The surface covered by this nanobody lies mostly along the N-terminal helices of uL29, a protein of the bacterial large ribosomal subunit. It mixes glutamates and arginines with a few hydrophobic side chains.

Target sequence: MELKELRNMNPGELTEREAFLKKELFDLRQQGRLGQVEKPSRFKAIKKEIAQILTIVNERKKDHGQKS

Starting nanobody: QVQLVESGGGLVQAEGSLRLSCLVSGDTRRMHMMGWYRQAPGKQREFVARITRSGRTGYADSVRGRFTISKDNSKKTLYLQMGSLQPEDTAVYYCRLEGVESYWGQGTQVTVSS

A model of the two together, with the target as the first chain:
Amino acid sequence: MELKELRNMNPGELTEREAFLKKELFDLRQQGRLGQVEKPSRFKAIKKEIAQILTIVNERKKDHGQKS
Amino acid sequence: QVQLVESGGGLVQAEGSLRLSCLVSGDTRRMHMMGWYRQAPGKQREFVARITRSGRTGYADSVRGRFTISKDNSKKTLYLQMGSLQPEDTAVYYCRLEGVESYWGQGTQVTVSS
């Protein structure tokens, strides 16, 4: 999901998106342990999007919560 | 594979209403969000509304209060109820299904006459 789209999300949507991505990351790790190798680019893309979400959340805290 | 088919578009007068539908087929177990986007002639595709698996919604400012996104999981169908339509709402409306990757429908034309 593009950074622009993440910035358009409300806090509830961001929380749910982060939880979904963490679940996907966990599932990919489990697949690797069972010998089902996935593309490394998928693993990296999920981590990047999680990091982007955390950055947005931190920026909003810096700007104060009065902005929706 | 996942397939998305939009329907319900058409010609409507300003201040009118339409309901768009998006029928989803295929395996959606790794999907988390659904949404509507639109593209007017000569413009980039823009976000309209989205709904998460748990039912949380988000709207573009331009449609907030006029459009309502909803879903029916038993029918695998996403809806967009559009009210108070204006000529600037004229566009091709696309359904999107989002997991780690995105799937798009082919679009349905909505034309609002003044």

Residues are numbered sequentially along each chain, not by an antibody scheme. All structures and outcomes here were computed by comparing predicted complexes, and none was measured.

At the start, the binder's CDR2 lay along target residues N8 to E16, while CDR1 and CDR3 reached target R17, F20 and E24. Binder Y37 and R96 held target E5. Each candidate made one substitution in the current lead, beginning with the starting nanobody.

## Candidate 1: E101S

Introducing E101S into the binder's CDR3 kept its predicted affinity about the same. E101 had formed a salt bridge with target R42, whereas the short, uncharged serine found no lasting partner. The bridge apparently contributed little, and the starting design remained the lead.

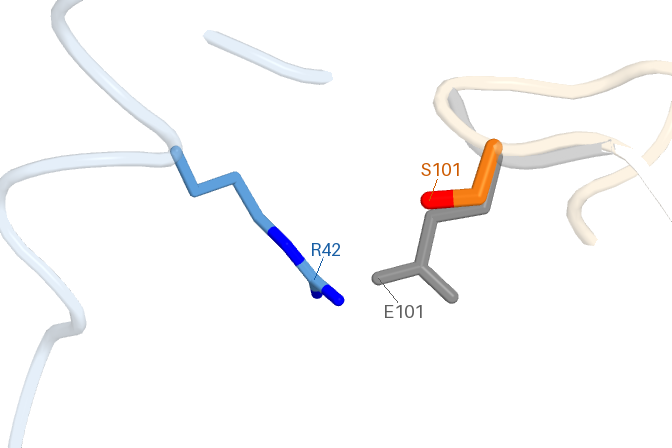
E101S beside target R42, with the old side chain in gray, the new one in orange and the target in blue. The close-ups each come from a single predicted structure, whose polar contacts are dashed; a bond that most other predictions lack is treated as absent in the text.

## Candidate 2: R56I

The R56I variant's predicted affinity increased, and it became the current lead. In CDR2, arginine had rested against target G12 and paired with target E16. Isoleucine kept only the G12 contact. Glycine leaves a helix surface exposed, which a compact hydrophobic side chain may cover better than a flexible, charged one. Elsewhere, binder M33 gained contact with target E13, while binder R50 and G58 lost hydrogen bonds to target N8 and E13, respectively.

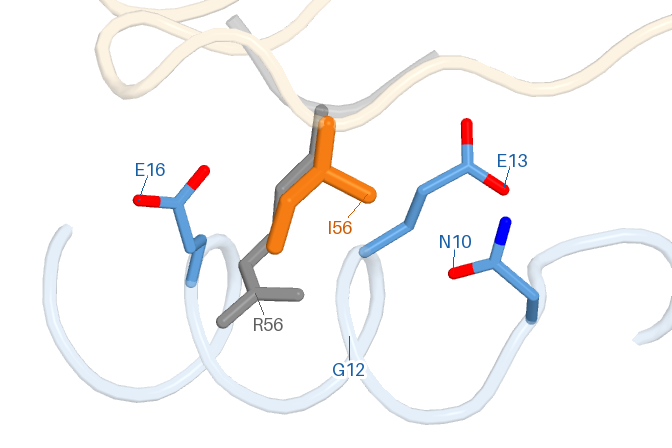
R56I with target N10, G12, E13 and E16.

## Candidate 3: G58Y

G58Y likely made the binder much looser than the current lead, and was dropped. This CDR2 glycine had only grazed target N10 and E13. Tyrosine leaned on E13, but binder M33 lost that residue, R50 lost target M9, and H32 lost a hydrogen bond to target R17 while gaining contact with E16. The bulky ring may have disturbed how its neighbors sat.

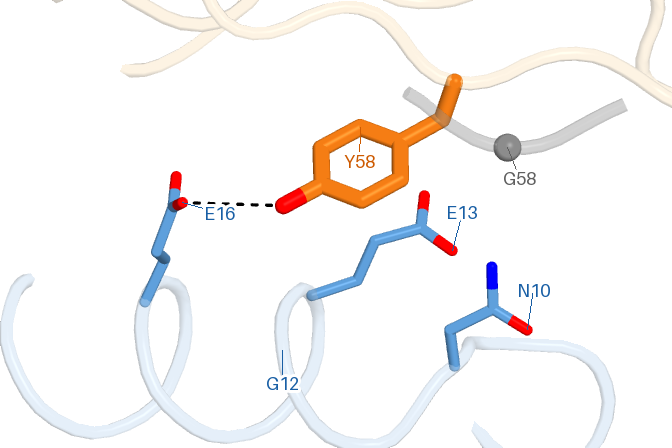
G58Y with target N10, G12, E13 and E16.

## Candidate 4: R30K

In the predictions, R30K appeared neutral, so the lead kept arginine. This CDR1 residue had paired with target E24 while lying near the like charge of target R42. Lysine merely brushed target F20 and E24. Losing an attraction and a repulsion together may have evened out.

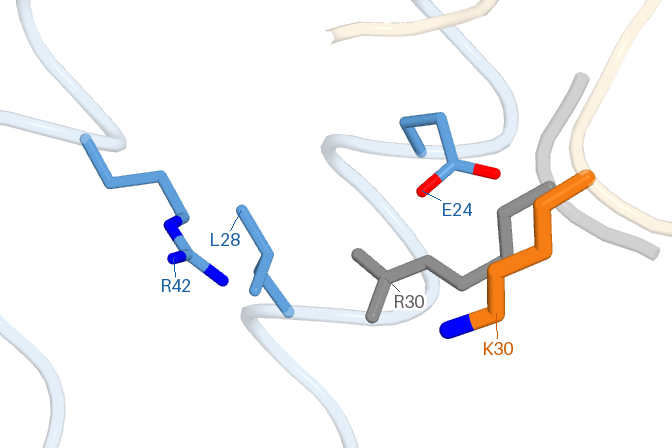
R30K with target E24, L28 and R42.

## Candidate 5: T57R

With T57R, the current lead was predicted to be matched as a binder, and it stayed in place. Both threonine and arginine hydrogen-bonded to target N10 through the CDR2 backbone, which likely explains why the side chain mattered little. Binder R50 also made closer contact with target E13, without evident benefit.

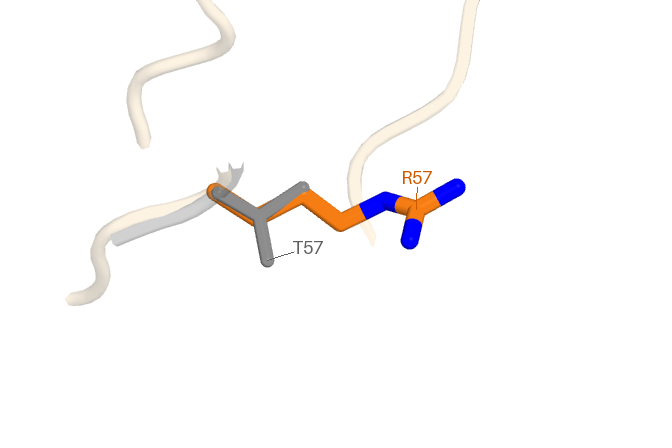
T57R, with no target residue near enough to be drawn.

## Candidate 6: R50F

For the R50F variant, binding was expected to be far weaker than the current lead's, and it was set aside. In CDR2, R50 had lain against target M9 and formed a salt bridge with target E13. Phenylalanine cannot supply that charge pairing. The variant could not be placed reliably on the target, so its contacts were unknown.

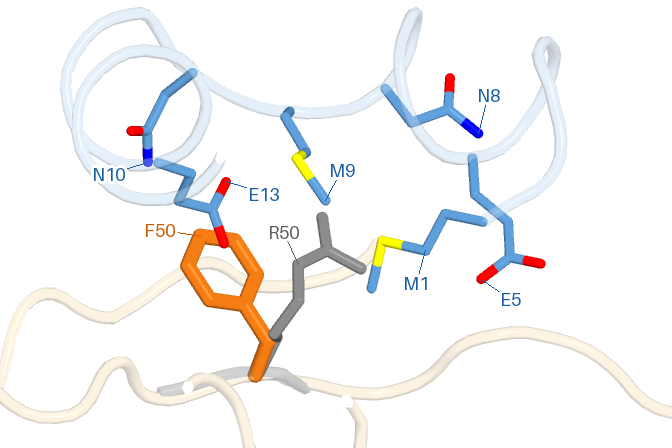
R50F laid onto the earlier design's pose, with target M1, E5, N8, M9, N10 and E13.

## Candidate 7: R50Y

Introducing R50Y sharply lowered the predicted affinity, and arginine was retained. Again no trustworthy binding pose emerged. Tyrosine's hydroxyl can donate a hydrogen bond, but evidently could not stand in for the salt bridge to target E13. Both aromatic results suggested a need for arginine's charge, its flexible reach, or both.

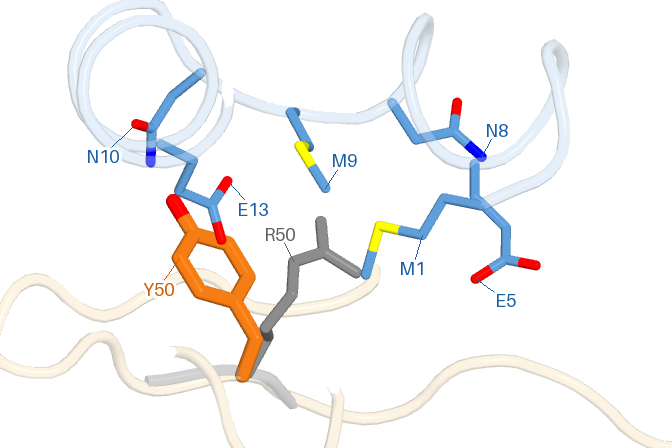
R50Y overlaid on the earlier design's pose, with target M1, E5, N8, M9, N10 and E13.

## Candidate 8: G99I

The G99I variant's predicted affinity was maintained, and the lead was unchanged. Isoleucine preserved this CDR3 position's backbone hydrogen bond to target R17 and added contact with target F20. However, binder V100 lost F20, and H32 exchanged its R17 hydrogen bond for contact with target E16. Contacts seemed to be redistributed with no net gain.

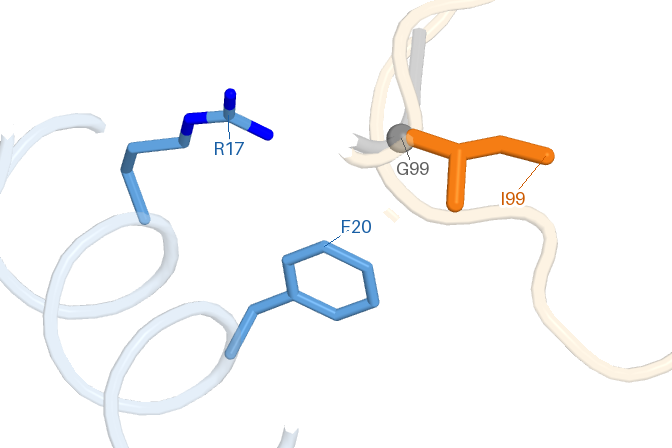
G99I with target R17 and F20.

## Candidate 9: G58N

G58N likely made the binder tighter, and it joined R56I in the current lead. Where glycine had hardly reached the target, asparagine hydrogen-bonded to the backbone of target N8 and to target E13, also nestling against the latter. Tyrosine had touched E13 too, so filling space was probably not enough. A small amide seemed to satisfy these polar partners without displacing its neighbors.

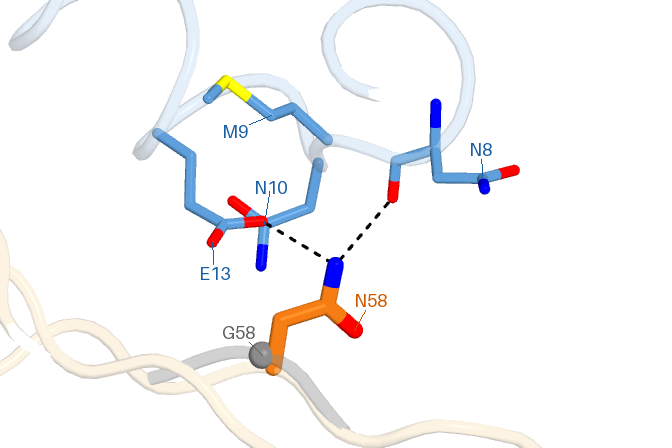
G58N with target N8, M9, N10 and E13.

## Candidate 10: S54R

S54R appeared neutral for modelled binding and was not kept. The CDR2 serine had hydrogen-bonded to target E16. Arginine lay against E16 and bonded to it through the backbone, as did neighboring binder R53. No salt bridge formed, so placing a positive charge near a glutamate did not guarantee a pairing.

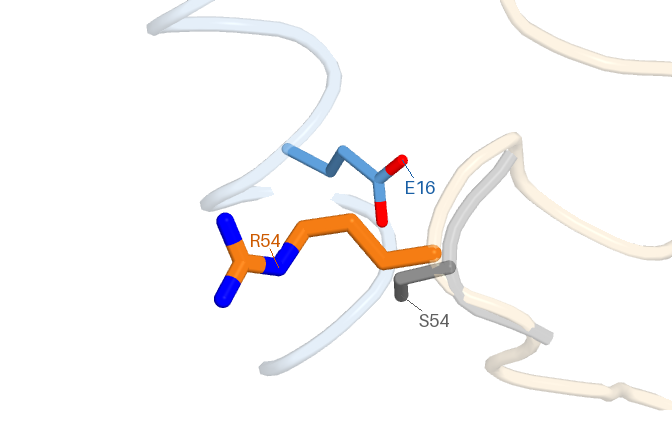
S54R beside target E16.

## Candidate 11: E101Q

E101Q was predicted to match the current lead, which stood. By this point, binder E101 no longer held target R42 consistently, and glutamine found no stable partner either. As with serine, removing the charge seemed to cost nothing at this peripheral CDR3 position.

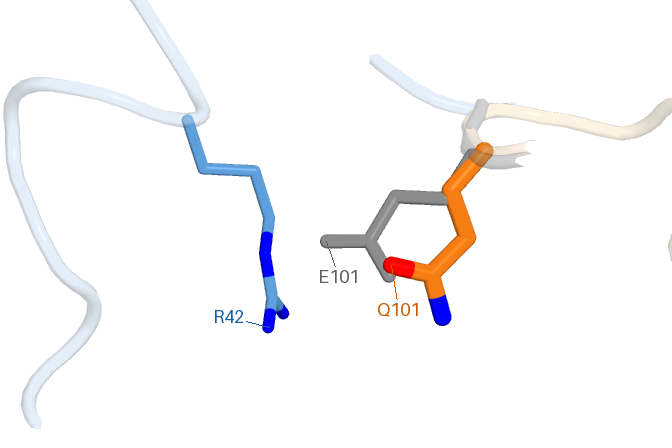
E101Q beside target R42.

## Candidate 12: S54T

For S54T, binding was expected to be on par with the current lead's, so serine stayed. Threonine preserved the hydrogen bond to target E16 and added some surface contact with it. The extra methyl group apparently buried too little to matter.

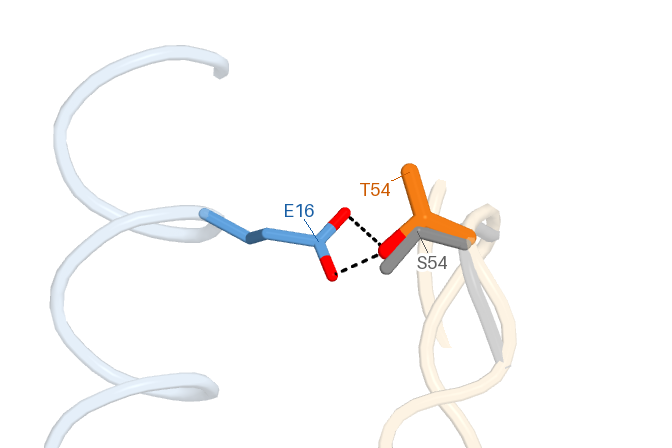
S54T beside target E16.

## Candidate 13: S54Q

Introducing S54Q left the predicted affinity about level, and it was not adopted. Like arginine, glutamine rested along target E16 and hydrogen-bonded to it through the binder's backbone. Added length at this CDR2 position again seemed to offer nothing over serine.

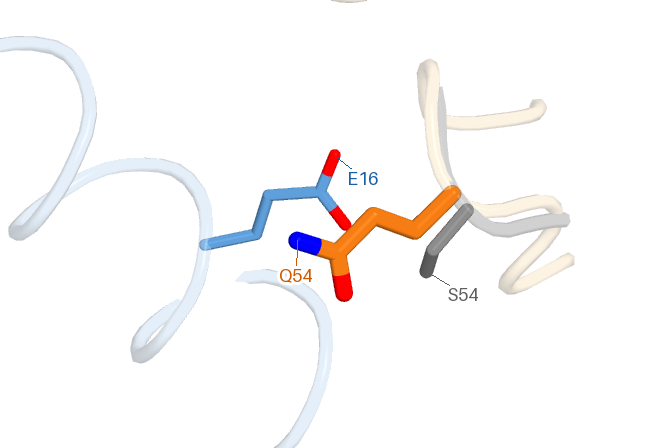
S54Q beside target E16.

## Candidate 14: E98I

The E98I variant's predicted affinity rose, and it became the current lead, carrying R56I+G58N+E98I. In CDR3, glutamate had contacted target M1 and formed a salt bridge with target R17. Isoleucine only skimmed both, so its own contacts did not explain the gain. Elsewhere, binder Y37 settled against target E5, and R50 gained a salt bridge to it. Removing a negative charge near this acidic patch may have helped, as may avoiding the cost of partly burying a carboxylate.

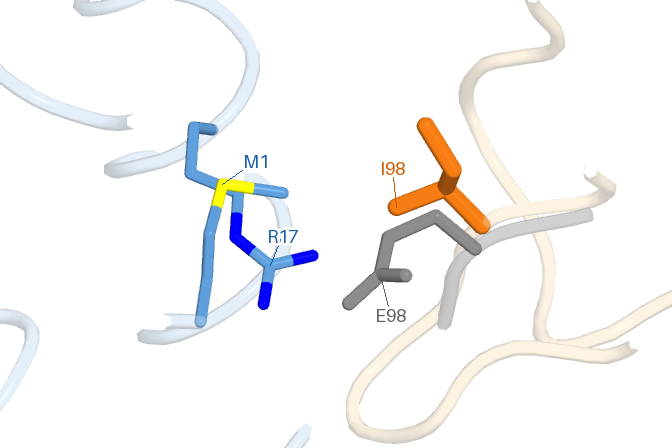
E98I with target M1 and R17.

## Candidate 15: T52R

T52R likely made the binder far looser than the current lead, and was rejected. The CDR2 threonine had sat against target E13 and E16, hydrogen-bonding to E16. Arginine touched both, formed a salt bridge with E16 and bonded to the backbone of target G12.

However, binder M33 lost target M9 and E13, and Y37 lost its hydrogen bond to target E5. New contacts from binder M33 and I98 to target M1, and from H32 to target E16, did not compensate. The long side chain may have shifted the binder out of its fit.

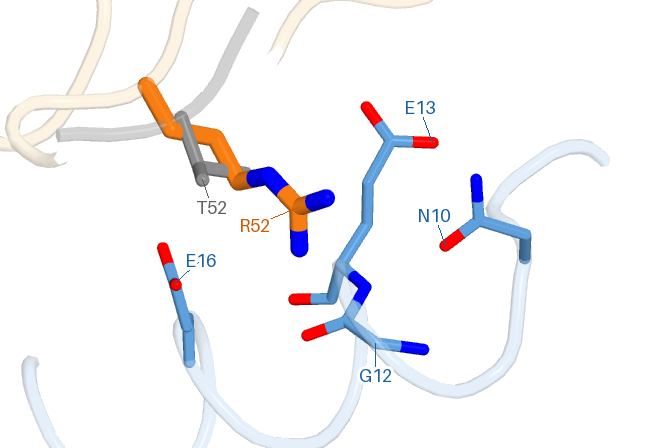
T52R with target N10, G12, E13 and E16.

## Candidate 16: S54G

By prediction, S54G appeared neutral, and the lead kept serine. Glycine still hydrogen-bonded to target E16 through its backbone, though binder Y37 lost its close fit against target E5. With arginine, threonine and glutamine also tolerated, this CDR2 position seemed to need no particular side chain.

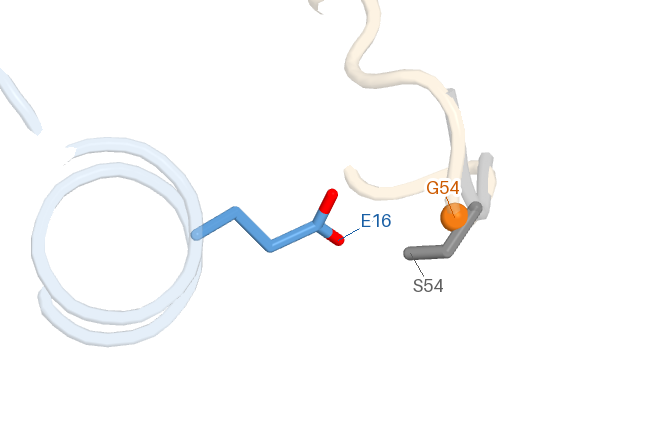
S54G beside target E16.

## Candidate 17: G99I

G99I, now tried in the R56I+G58N+E98I background, was predicted to match the current lead and was not carried forward. Isoleucine again kept the backbone bond to target R17 and reached target F20. Binder H32 and S54 gained interactions with target E16, and M33 with R17. Against that, H32 lost its R17 hydrogen bond, and Y37 and R50 each lost an interaction with target E5. The changes apparently balanced.

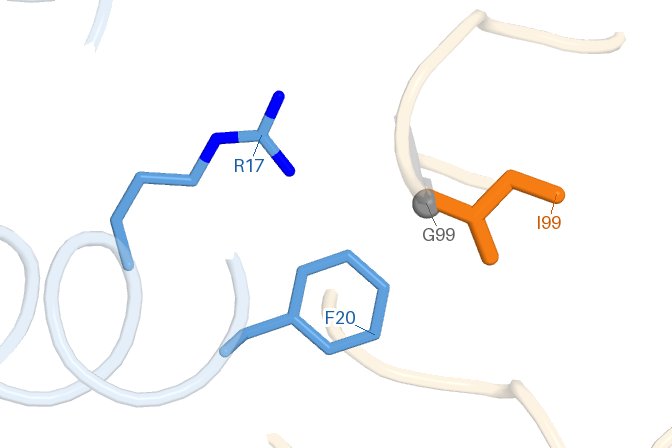
G99I in the updated lead, with target R17 and F20.

## Candidate 18: V100L

For V100L, binding was expected to be comparable to the current lead's, and valine was retained. At this CDR3 position, valine had touched target F20, E24 and I46. Leucine kept I46 but traded the other two for target R42, while binder Y37 eased away from target E5. The patch seemed to accept either aliphatic shape.

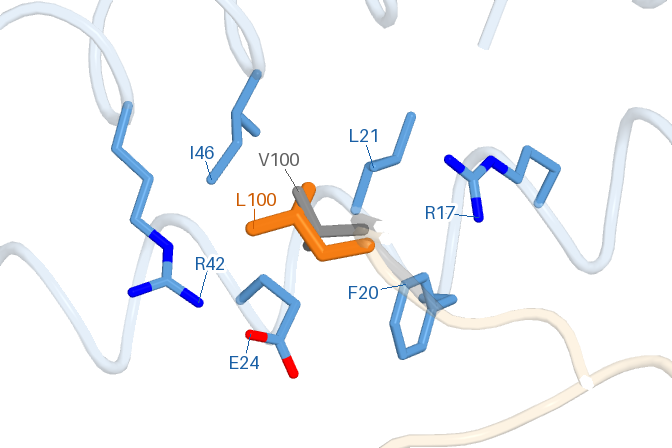
V100L with target R17, F20, L21, E24, R42 and I46.

## Candidate 19: H32Q

Introducing H32Q preserved the predicted affinity, leaving the lead unchanged. In CDR1, glutamine reproduced histidine's hydrogen bond to target R17 and its contacts with R17 and F20, suggesting that the ring was dispensable. Binder I98 gained contact with target M1, while M33 lost target E13.

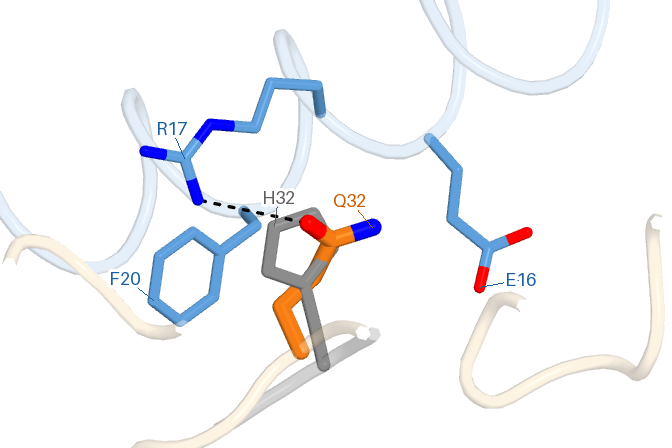
H32Q with target E16, R17 and F20.

## What the target wants

The best design was R56I+G58N+E98I. It was predicted to bind far better than the starting nanobody, with a confidently modelled interface.

Final sequence: QVQLVESGGGLVQAEGSLRLSCLVSGDTRRMHMMGWYRQAPGKQREFVARITRSGITNYADSVRGRFTISKDNSKKTLYLQMGSLQPEDTAVYYCRLIGVESYWGQGTQVTVSS

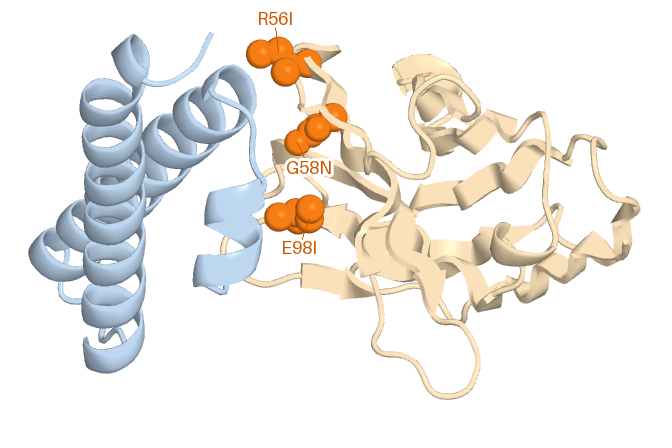
The final complex, with the target in pale blue, the binder in pale orange and side chains that differ from the start as orange spheres.

The predictions favor a binder anchored on target E5, E13 and E16. Binder R50 should keep its salt bridges to E5 and E13, supported by a small, polar T52 and an asparagine at 58 that links target N8 and E13. Binder Y37 and R96 also held E5, and M33 covered target M9 and E13, though these three were never varied. Isoleucine is favored at binder 56, over target G12, and in place of glutamate at 98.

Around target R17, F20 and I46, the models support a hydrogen-bonding residue at binder 32 and an aliphatic one at 100. Binder positions 54, 57 and 99 could bond through their backbones and tolerated every side chain tried, as did 30 and 101.

The predictions argue against aromatic rings at binder 50 and 58, and against arginine at 52. Salt bridges were a poor guide by themselves: two substitutions that removed one improved predicted binding, and T52R added one yet fared far worse.